Substitutions in a minibinder against a formylmethanofuran dehydrogenase subunit E domain

The target was the formylmethanofuran dehydrogenase subunit E domain-containing protein from Armatimonadota.

Target sequence: MEEKALDWESIRGFHGHLGPWLVIGMKIGWAALEELKARPHFGIEVTAWCPDAPPPSCMVDGLQWSTGATYGKRNIVLKPSDAFRVQVRNKDTGETIVATLHPQTPANVKQWFDTLGDEASSQKVWNTPNDELFTLAPSVP

Starting binder: MSEEDLEDLEEYFERAFKSFRRQLRRAIKRIKDPEEIRKLYRSMFESFQEFILQELLERLERQ

Co-folded model of the target and the binder:
């Protein structure tokens, strides 16, 4: 699974614009797949806890893009919450990973969007190391 | 919570702390400014402790 050389135009075509929350979801999804050594598209189940409205809910589109879990395949779900947490389960092994955003990440993302606009803030999130945005941990059953 | 449930939880917590330690090690190797390390550590630990708390609470609700 490779995060380099993003096809920003295809991503924009999928989502309708670029946005930093979209990129948060993409980074979480790829990090989770790598940690779980999971098959994309069919070998995972994704649960996202986040506010049930854009901009933050755009994280779900990012998760779909990176993991291949989709609404139509019924292997991704959004659960409305004030928290920012993503759970990914490897269906082949039963192993589960949880990404938890740092408390300041939503505010940082908003500041980047407000000062840089949608494309540059997306690039900023993409170039920010994961450990500055969220923590990953294996989950209990 | 049964003794078996506690043992399972403790095993997963040890794996979670190992994962946190790996993530912290990578960050410390990258960042040289003590103020940036302090800020990042606080952020990482806060999100991690929220994860641990939620895992514990979910376990308790299954009783």
């Amino acid at each position: 699974m490779e995060e380099k050389a993003l096809d920003w135009e295809s991503i924009r075509g999928f989502h309708g614009h670029l946005g930093p929350w979209l990129v948060i979801g993409m980074k979480i999804g790829w990090a989770a797949l790598e940690e779980l050594k999971a098959r994309p598209h069919f070998g995972i189940e994704v649960t996202a806890w986040c506010p049930d409205a854009p901009p933050p809910s755009c994280m779900v589109d990012g998760l779909q893009w990176s993991t291949g879990a989709t609404y139509g395949k019924r292997n991704i779900v959004l659960k409305p919450s004030d928290a920012f947490r993503v759970q990914v389960r490897n269906k082949d092994t039963g192993e589960t990973i949880v990404a938890t955003l740092h408390p300041q990440t939503p505010a940082n993302v908003k500041q980047w969007f407000d000062t840089l606009g949608d494309e540059a803030s997306s690039q900023k999130v993409w170039n920010t190391p994961n450990d500055e945005l969220f923590t990953l941990a294996p989950s209990v059953p | 919570m049964s003794e078996e449930d506690l043992e399972d939880l403790e095993e997963y917590f040890e794996r979670a702390f190992k994962s946190f330690r790996r993530q912290l090690r990578r960050a410390i190797k990258r960042i040289k400014d003590p103020e940036e390390i302090r800020k990042l550590y606080r952020s990482m630990f806060e999100s991690f402790q929220e994860f641990i708390l939620q895992e514990l609470l979910e376990r308790l609700e299954r009783q």

All structures and effects on binding described here are computed estimates, and none was measured.

1. Arg59→Ala, in the binder's second helix, increased predicted affinity. The arginine had only grazed the target's Val140, and the alanine made no lasting contact. Removing a long, flexible side chain that did little at the interface may have helped, but the contacts did not explain the gain. This variant became the best design so far.

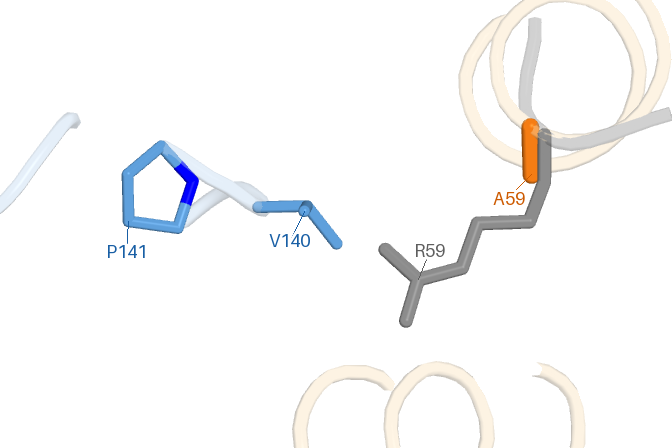
Arg59→Ala near the target's Val140 and Pro141, with the old side chain in gray, the new one in orange and target residues in blue. Here and below, any dashes link polar atoms that lie close in one sampled model; the description keeps to bonds found in a majority of the models.

2. Arg30→Gly in the first helix and Leu40→Glu in the second greatly reduced predicted binding, and the variant could not be placed reliably on the target. Arg30 had lain against the target's Pro129 and formed salt bridges with its Asp131 and Glu132, while Leu40 had rested on the same acidic pair. Glycine removed the complementary charge and may have loosened the helix, and glutamate probably brought a repelling charge. Either could have caused the loss, and neither was kept.

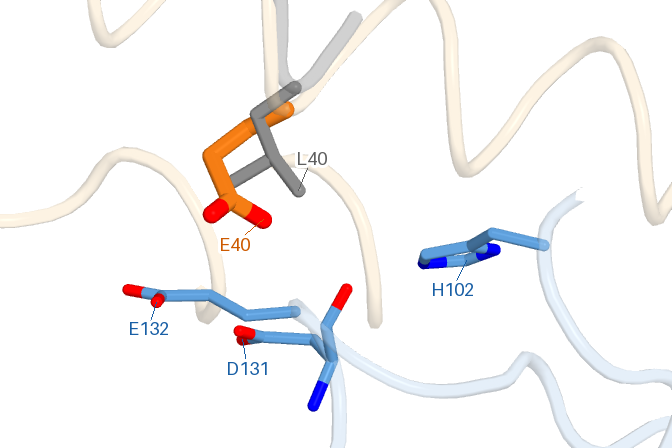
Leu40→Glu, overlaid on the earlier design's pose, beside the target's His102, Asp131 and Glu132.

3. Tyr12→Thr, in the first helix, left predicted binding essentially unchanged. The tyrosine had covered the target's Ser139, Val140 and Pro141, whereas threonine reached only Val140. The binder's Glu55 also lost its contacts with the target's Arg85, Ser139 and Val140, while the binder's Ser19 settled against the target's Pro138. The aromatic ring appeared dispensable, but Tyr12 was retained.

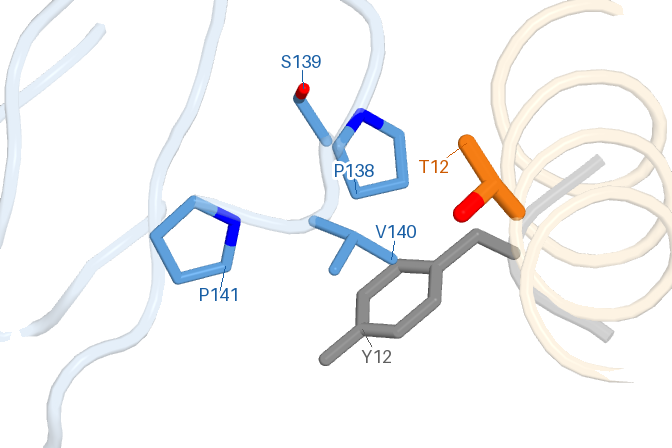
Tyr12→Thr beside the target's Pro138, Ser139, Val140 and Pro141.

4. With Ser43→Tyr and Met44→Asn, both in the second helix, the design was expected to be a weaker binder. Tyr43 kept serine's contacts with the target's His102, but lay against its Gln104 instead of hydrogen-bonding to it. Asn44 also stayed on His102, trading methionine's packing on the target's Thr135 for a hydrogen bond to the Asp131 backbone. The binder's Gln23 shifted from the target's Leu136 toward Asp131 and Phe134, and the binder's Arg22 paired with the target's Glu35. The new polar contacts may not have repaid the lost nonpolar packing, or tyrosine may have been too bulky. Both substitutions were dropped.

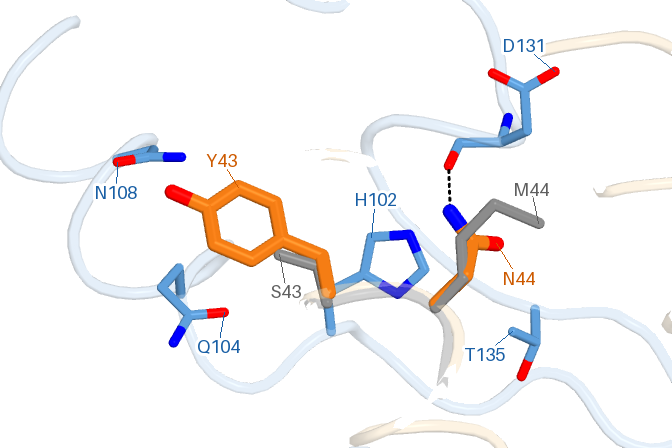
Ser43→Tyr and Met44→Asn among the target's His102, Gln104, Asp131 and Thr135.

5. Gln54→Ala, in the second helix, made no appreciable difference to predicted affinity. Glutamine had leaned on the target's Arg85, which alanine scarcely reached. That contact seemed to be worth little, and the substitution was not adopted.

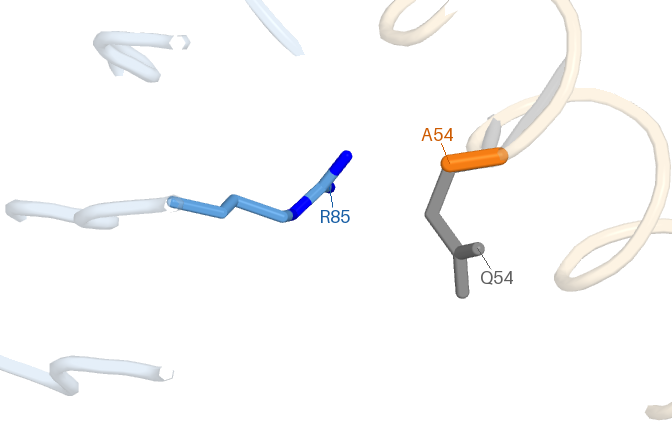
Gln54→Ala next to the target's Arg85.

6. Phe51→Asn, in the second helix, was predicted to impair binding severely. The ring had spanned the target's Val98 and Ala137, both on strands, and Ser139 just beyond. Asparagine touched only Val98. Elsewhere in the binder, Tyr12 moved off the target's Pro141 and onto Pro138, Phe48 met the target's Ala137, and Arg22 paired with the target's Glu35, without making up the loss. A small polar amide was probably a poor cover for this largely nonpolar patch. Phe51 stayed.

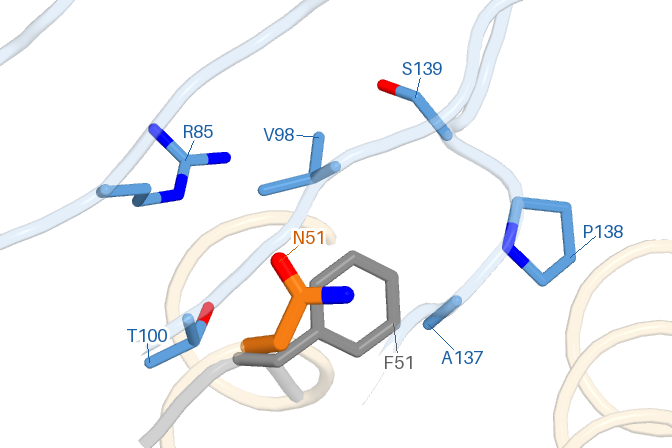
Phe51→Asn over the target's Val98, Thr100, Ala137 and Ser139.

7. Predicted binding was improved by Asp8→Arg in the first helix together with Ser43→Ala in the second. Asp8 had made no lasting contact, and arginine just brushed the target's Val140 and Pro141. Ala43 gave up the hydrogen bond to the target's Gln104 but kept the packing and backbone hydrogen bond with its His102. Alanine's preference for helices may have helped, as may the change of charge facing an acidic target, but the two effects were not separated. Both substitutions were carried forward.

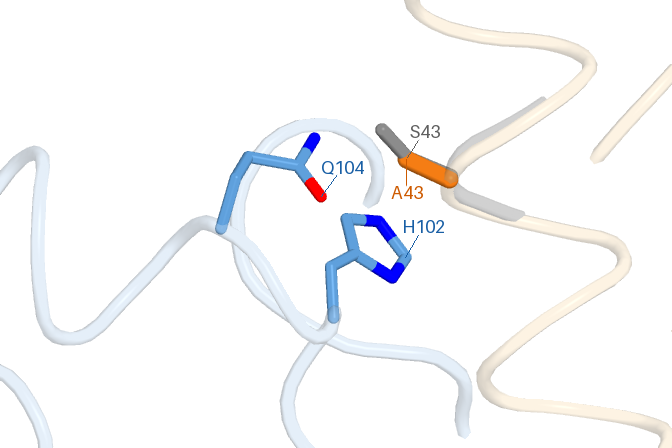
Ser43→Ala beside the target's His102 and Gln104.

8. Ala27→Val in the first helix and Tyr41→Ala in the second gave a variant expected to be a stronger binder. Ala27 had hardly reached the target's Asp131, whereas valine sat against it, and the binder's neighboring Arg26 gained a salt bridge to the same aspartate. Position 41 had no stable target contact before or after. A snugger fit around Asp131 was a plausible explanation, although an indirect effect of removing Tyr41 could not be excluded. This became the best design so far.

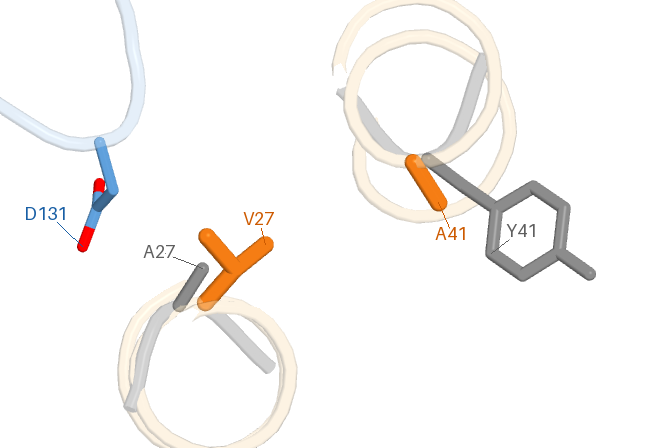
Ala27→Val and Tyr41→Ala, with the target's Asp131.

9. Predicted affinity decreased sharply with Val27→Arg in the first helix and Ser47→Thr in the second, and no dependable binding pose emerged. Val27 had rested on the target's Asp131. Ser47 had fitted against the target's Thr100 and His102, hydrogen-bonding to His102 and Thr135. Arginine may have been too large despite its suitable charge, or threonine's extra methyl group may have crowded a tight polar site. Both were discarded.

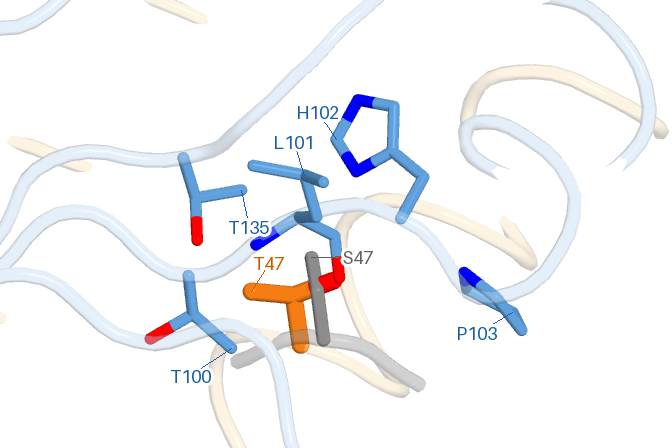
Ser47→Thr, overlaid on the earlier design's pose, among the target's Thr100, His102 and Thr135.

10. Glu50→Gln, in the second helix, left predicted binding about the same. Glutamate had made no persistent contact, and the neutral glutamine lay against the target's Thr100. The added contact brought no evident benefit, so Glu50 remained.

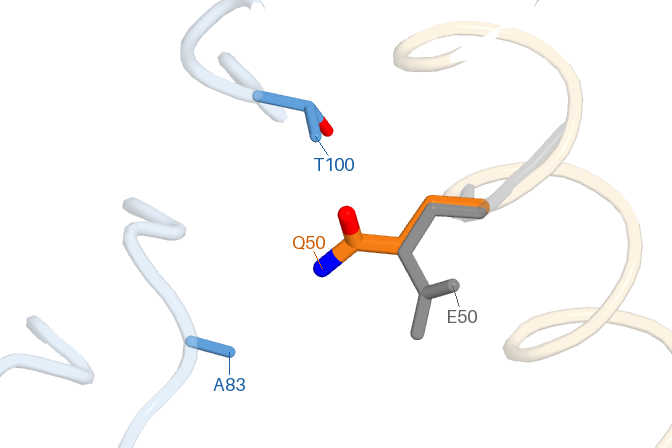
Glu50→Gln near the target's Ala83 and Thr100.

11. Tyr12→Thr in the first helix, now with Ile52→Met in the second, had little effect on predicted affinity. In place of tyrosine's broad cover of target residues 139 to 141, threonine touched Ser139 and hydrogen-bonded to the Val140 backbone. Neither residue at position 52 engaged the target. The binder's Glu11 gained contact with Val140, its Phe51 and Glu55 stopped packing against Ser139, and its Arg26 lost the salt bridge to the target's Asp131. The edge of the interface again seemed able to rearrange at little cost. Neither substitution was kept.

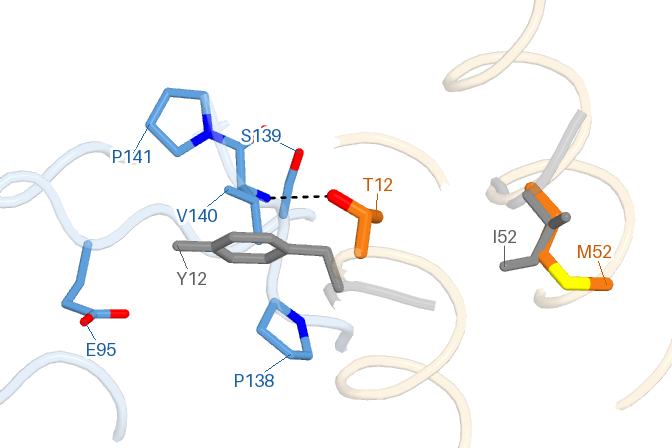
Tyr12→Thr and Ile52→Met, with the target's Glu95 and Pro138 to Pro141.

12. Ser47→Lys and Glu55→Pro, both in the second helix, were predicted to impair binding greatly, leaving the binder without a credible placement. Ser47 had nestled among the target's Thr100, His102 and Thr135. Glu55 had formed a salt bridge with the target's Arg85 and hydrogen bonds with its Ser139 and Val140 backbone. Lysine was probably too long for the serine's site, and proline could have disrupted the helix. Since Glu55 had lost these contacts harmlessly in variant 3, crowding or helix distortion seemed the likelier cause. The pair was rejected.

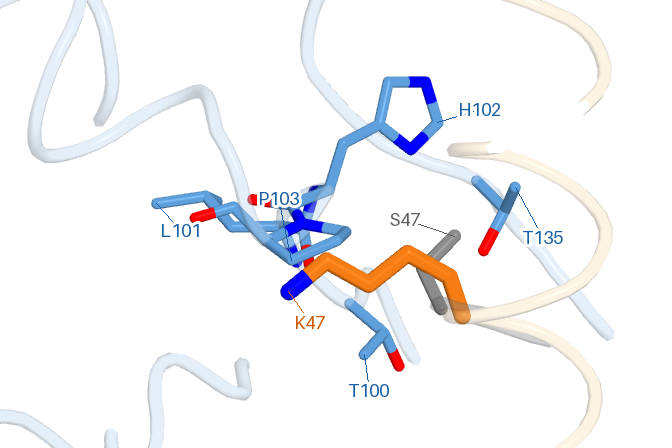
Ser47→Lys, overlaid on the earlier design's pose, among the target's Thr100, His102 and Thr135.

13. Predicted binding was effectively unchanged by Met1→Leu at the binder's N-terminus and Pro34→Lys in its second helix. Neither position held a target contact before or after. The binder's Arg30 and Ala43 gained packing against the target's Glu132 and Pro103, respectively, while its Gln23 lost packing against the target's Leu136. The substitutions were not carried forward.

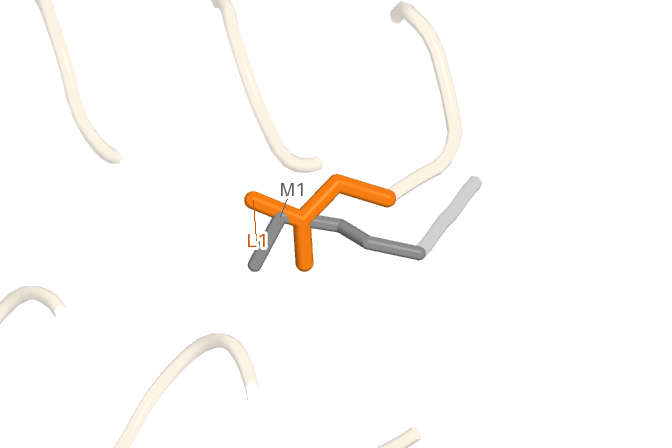
Met1→Leu, with no target residue close enough to be drawn.

14. Tyr12→Arg in the first helix and Glu58→Arg in the second decreased predicted affinity. Of tyrosine's target contacts, Arg12 kept only Val140. Glu58 had lightly touched the target's Arg85, and Arg58 put a like charge close to it, although it also hydrogen-bonded to the target's Ser139 and the backbone of Val140 and Pro141. The binder's Ser19 and Arg62 gained contacts with the target's Pro138 and Pro141, respectively, but Glu55 loosened its hold on Ser139 and Val140, and Arg26 lost its salt bridge. Because threonine had been tolerated at position 12, repulsion from Arg85 was a likelier cause than the missing ring, though Arg12 itself may have contributed. Neither was kept.

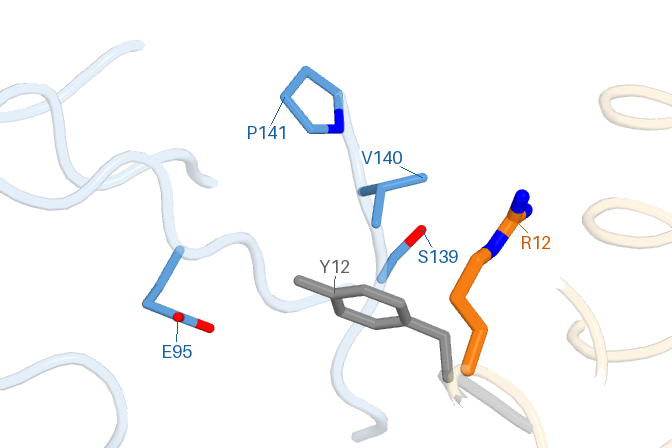
Tyr12→Arg beside the target's Glu95, Ser139, Val140 and Pro141.

15. Gln54→Ala, this time made in the best design so far from variant 8, again left predicted binding about level. Shortening this second-helix side chain all but removed its contact with the target's Arg85, supporting the view that it contributed little. Gln54 was retained.

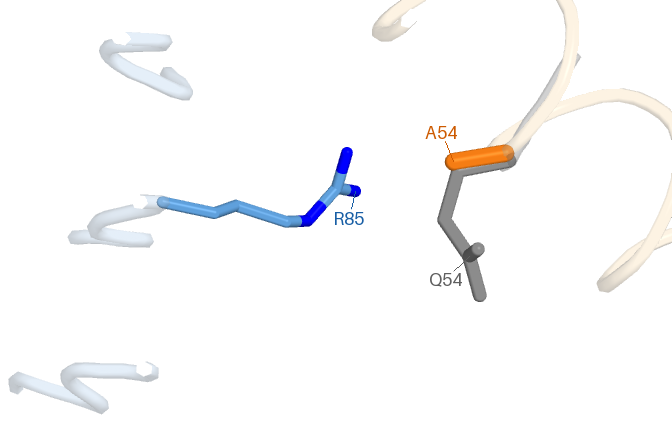
Gln54→Ala beside the target's Arg85.

16. Met1→Leu and Gln63→Glu, at the two ends of the binder, produced no clear change in predicted affinity. None of the old or new side chains made lasting contact with the target, which probably explained the indifference. Neither substitution was adopted.

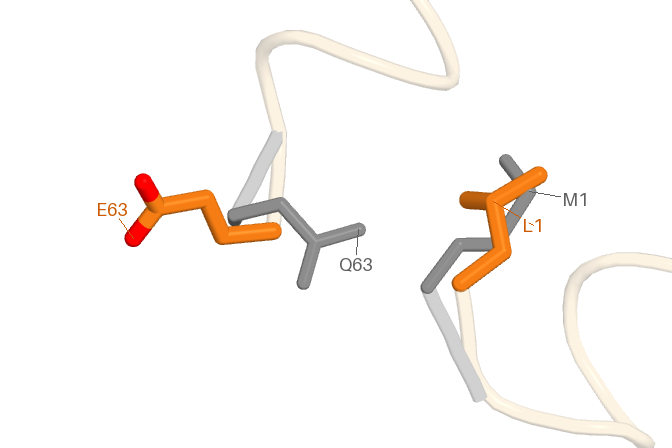
Met1→Leu and Gln63→Glu, with no target residue near enough to show.

17. With Glu46→Gln in the second helix, the design was expected to bind about as well as before. Both side chains lay against the target's Pro103, suggesting that this contact did not depend on charge. Glu46 stayed.

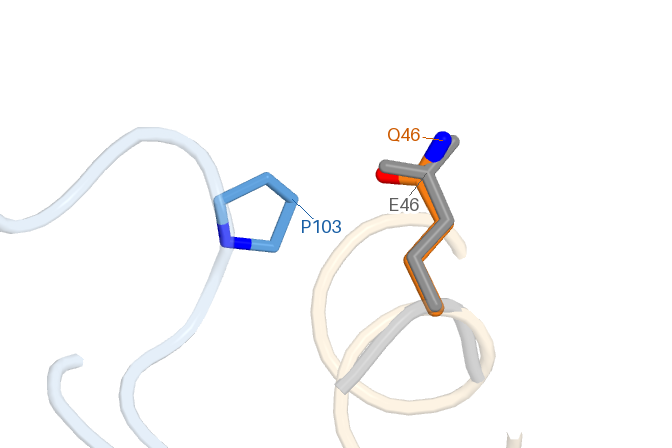
Glu46→Gln against the target's Pro103.

18. Glu46→Phe and Phe48→Asn, both in the second helix, reduced predicted binding drastically, and the bound arrangement became uncertain. Glu46 had rested on the target's Pro103, and Phe48 had only skimmed its Thr135 and Ala137. A rigid ring may have fitted poorly beside Pro103, or asparagine may have removed nonpolar support for the binder's own fold. The old contacts could not settle which, and both substitutions were dropped.

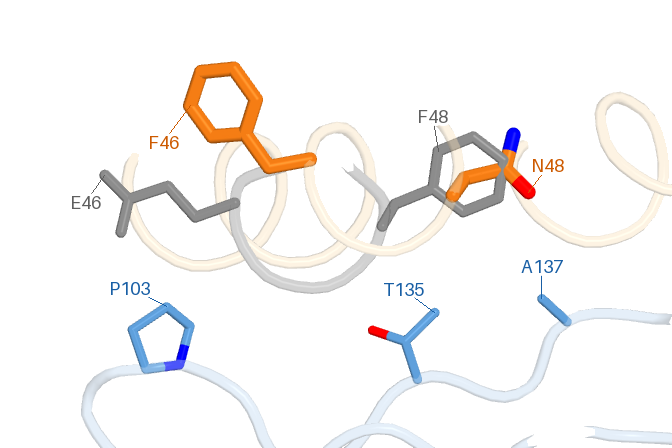
Phe48→Asn and Glu46→Phe, with the target's Pro103, Thr135 and Ala137.

The best design overall was variant 8, which carried Asp8→Arg, Ala27→Val, Tyr41→Ala, Ser43→Ala and Arg59→Ala. Its predicted binding was much improved over the starting design, and its interface was modeled with confidence.

Final binder: MSEEDLERLEEYFERAFKSFRRQLRRVIKRIKDPEEIRKLARAMFESFQEFILQELLEALERQ

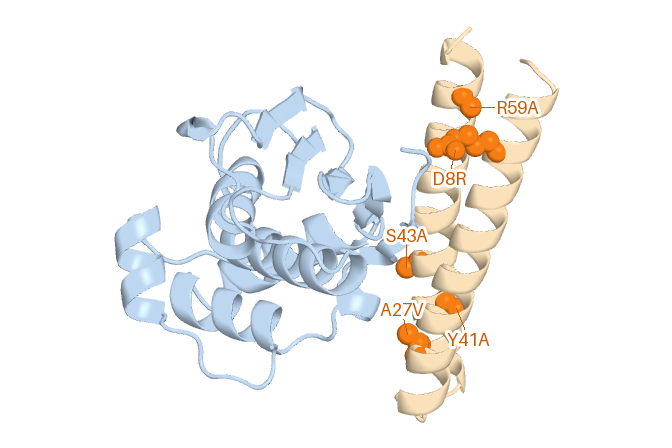
The whole final complex, with the target in pale blue, the binder in pale orange and the side chains that differ from the start as orange spheres.

For this target, the predictions favored a large nonpolar side chain at binder position 51, covering the target's Val98 and Ala137. This was the clearest requirement, since a lone substitution exposed it. Evidence from paired substitutions also favored a small serine at 47, hydrogen-bonded to the target's His102 and Thr135, with alanine at 43 and methionine at 44 against His102. Around the target's acidic Asp131 and Glu132, the favored binder had arginines at 26 and 30, a compact valine at 27 and leucine at 40. Its Ser19 and Gln23 hydrogen-bonded to the backbone of the target's Leu136, and its Arg15 and Arg22 paired with the target's Glu95 and Glu35, but these positions were never varied.

Binder positions 12, 46, 50 and 54 and the chain ends tolerated some changes, and extra contacts alone did not ensure better predicted binding. The predictions argued against a small polar residue at 51. Less certainly, because these substitutions came in pairs, they disfavored larger side chains at 47, much bulkier ones at 27, 43 or 46, polar replacements for Met44 or Phe48, glycine or proline in place of helical contact residues, and like charges facing the target's Asp131, Glu132 or Arg85.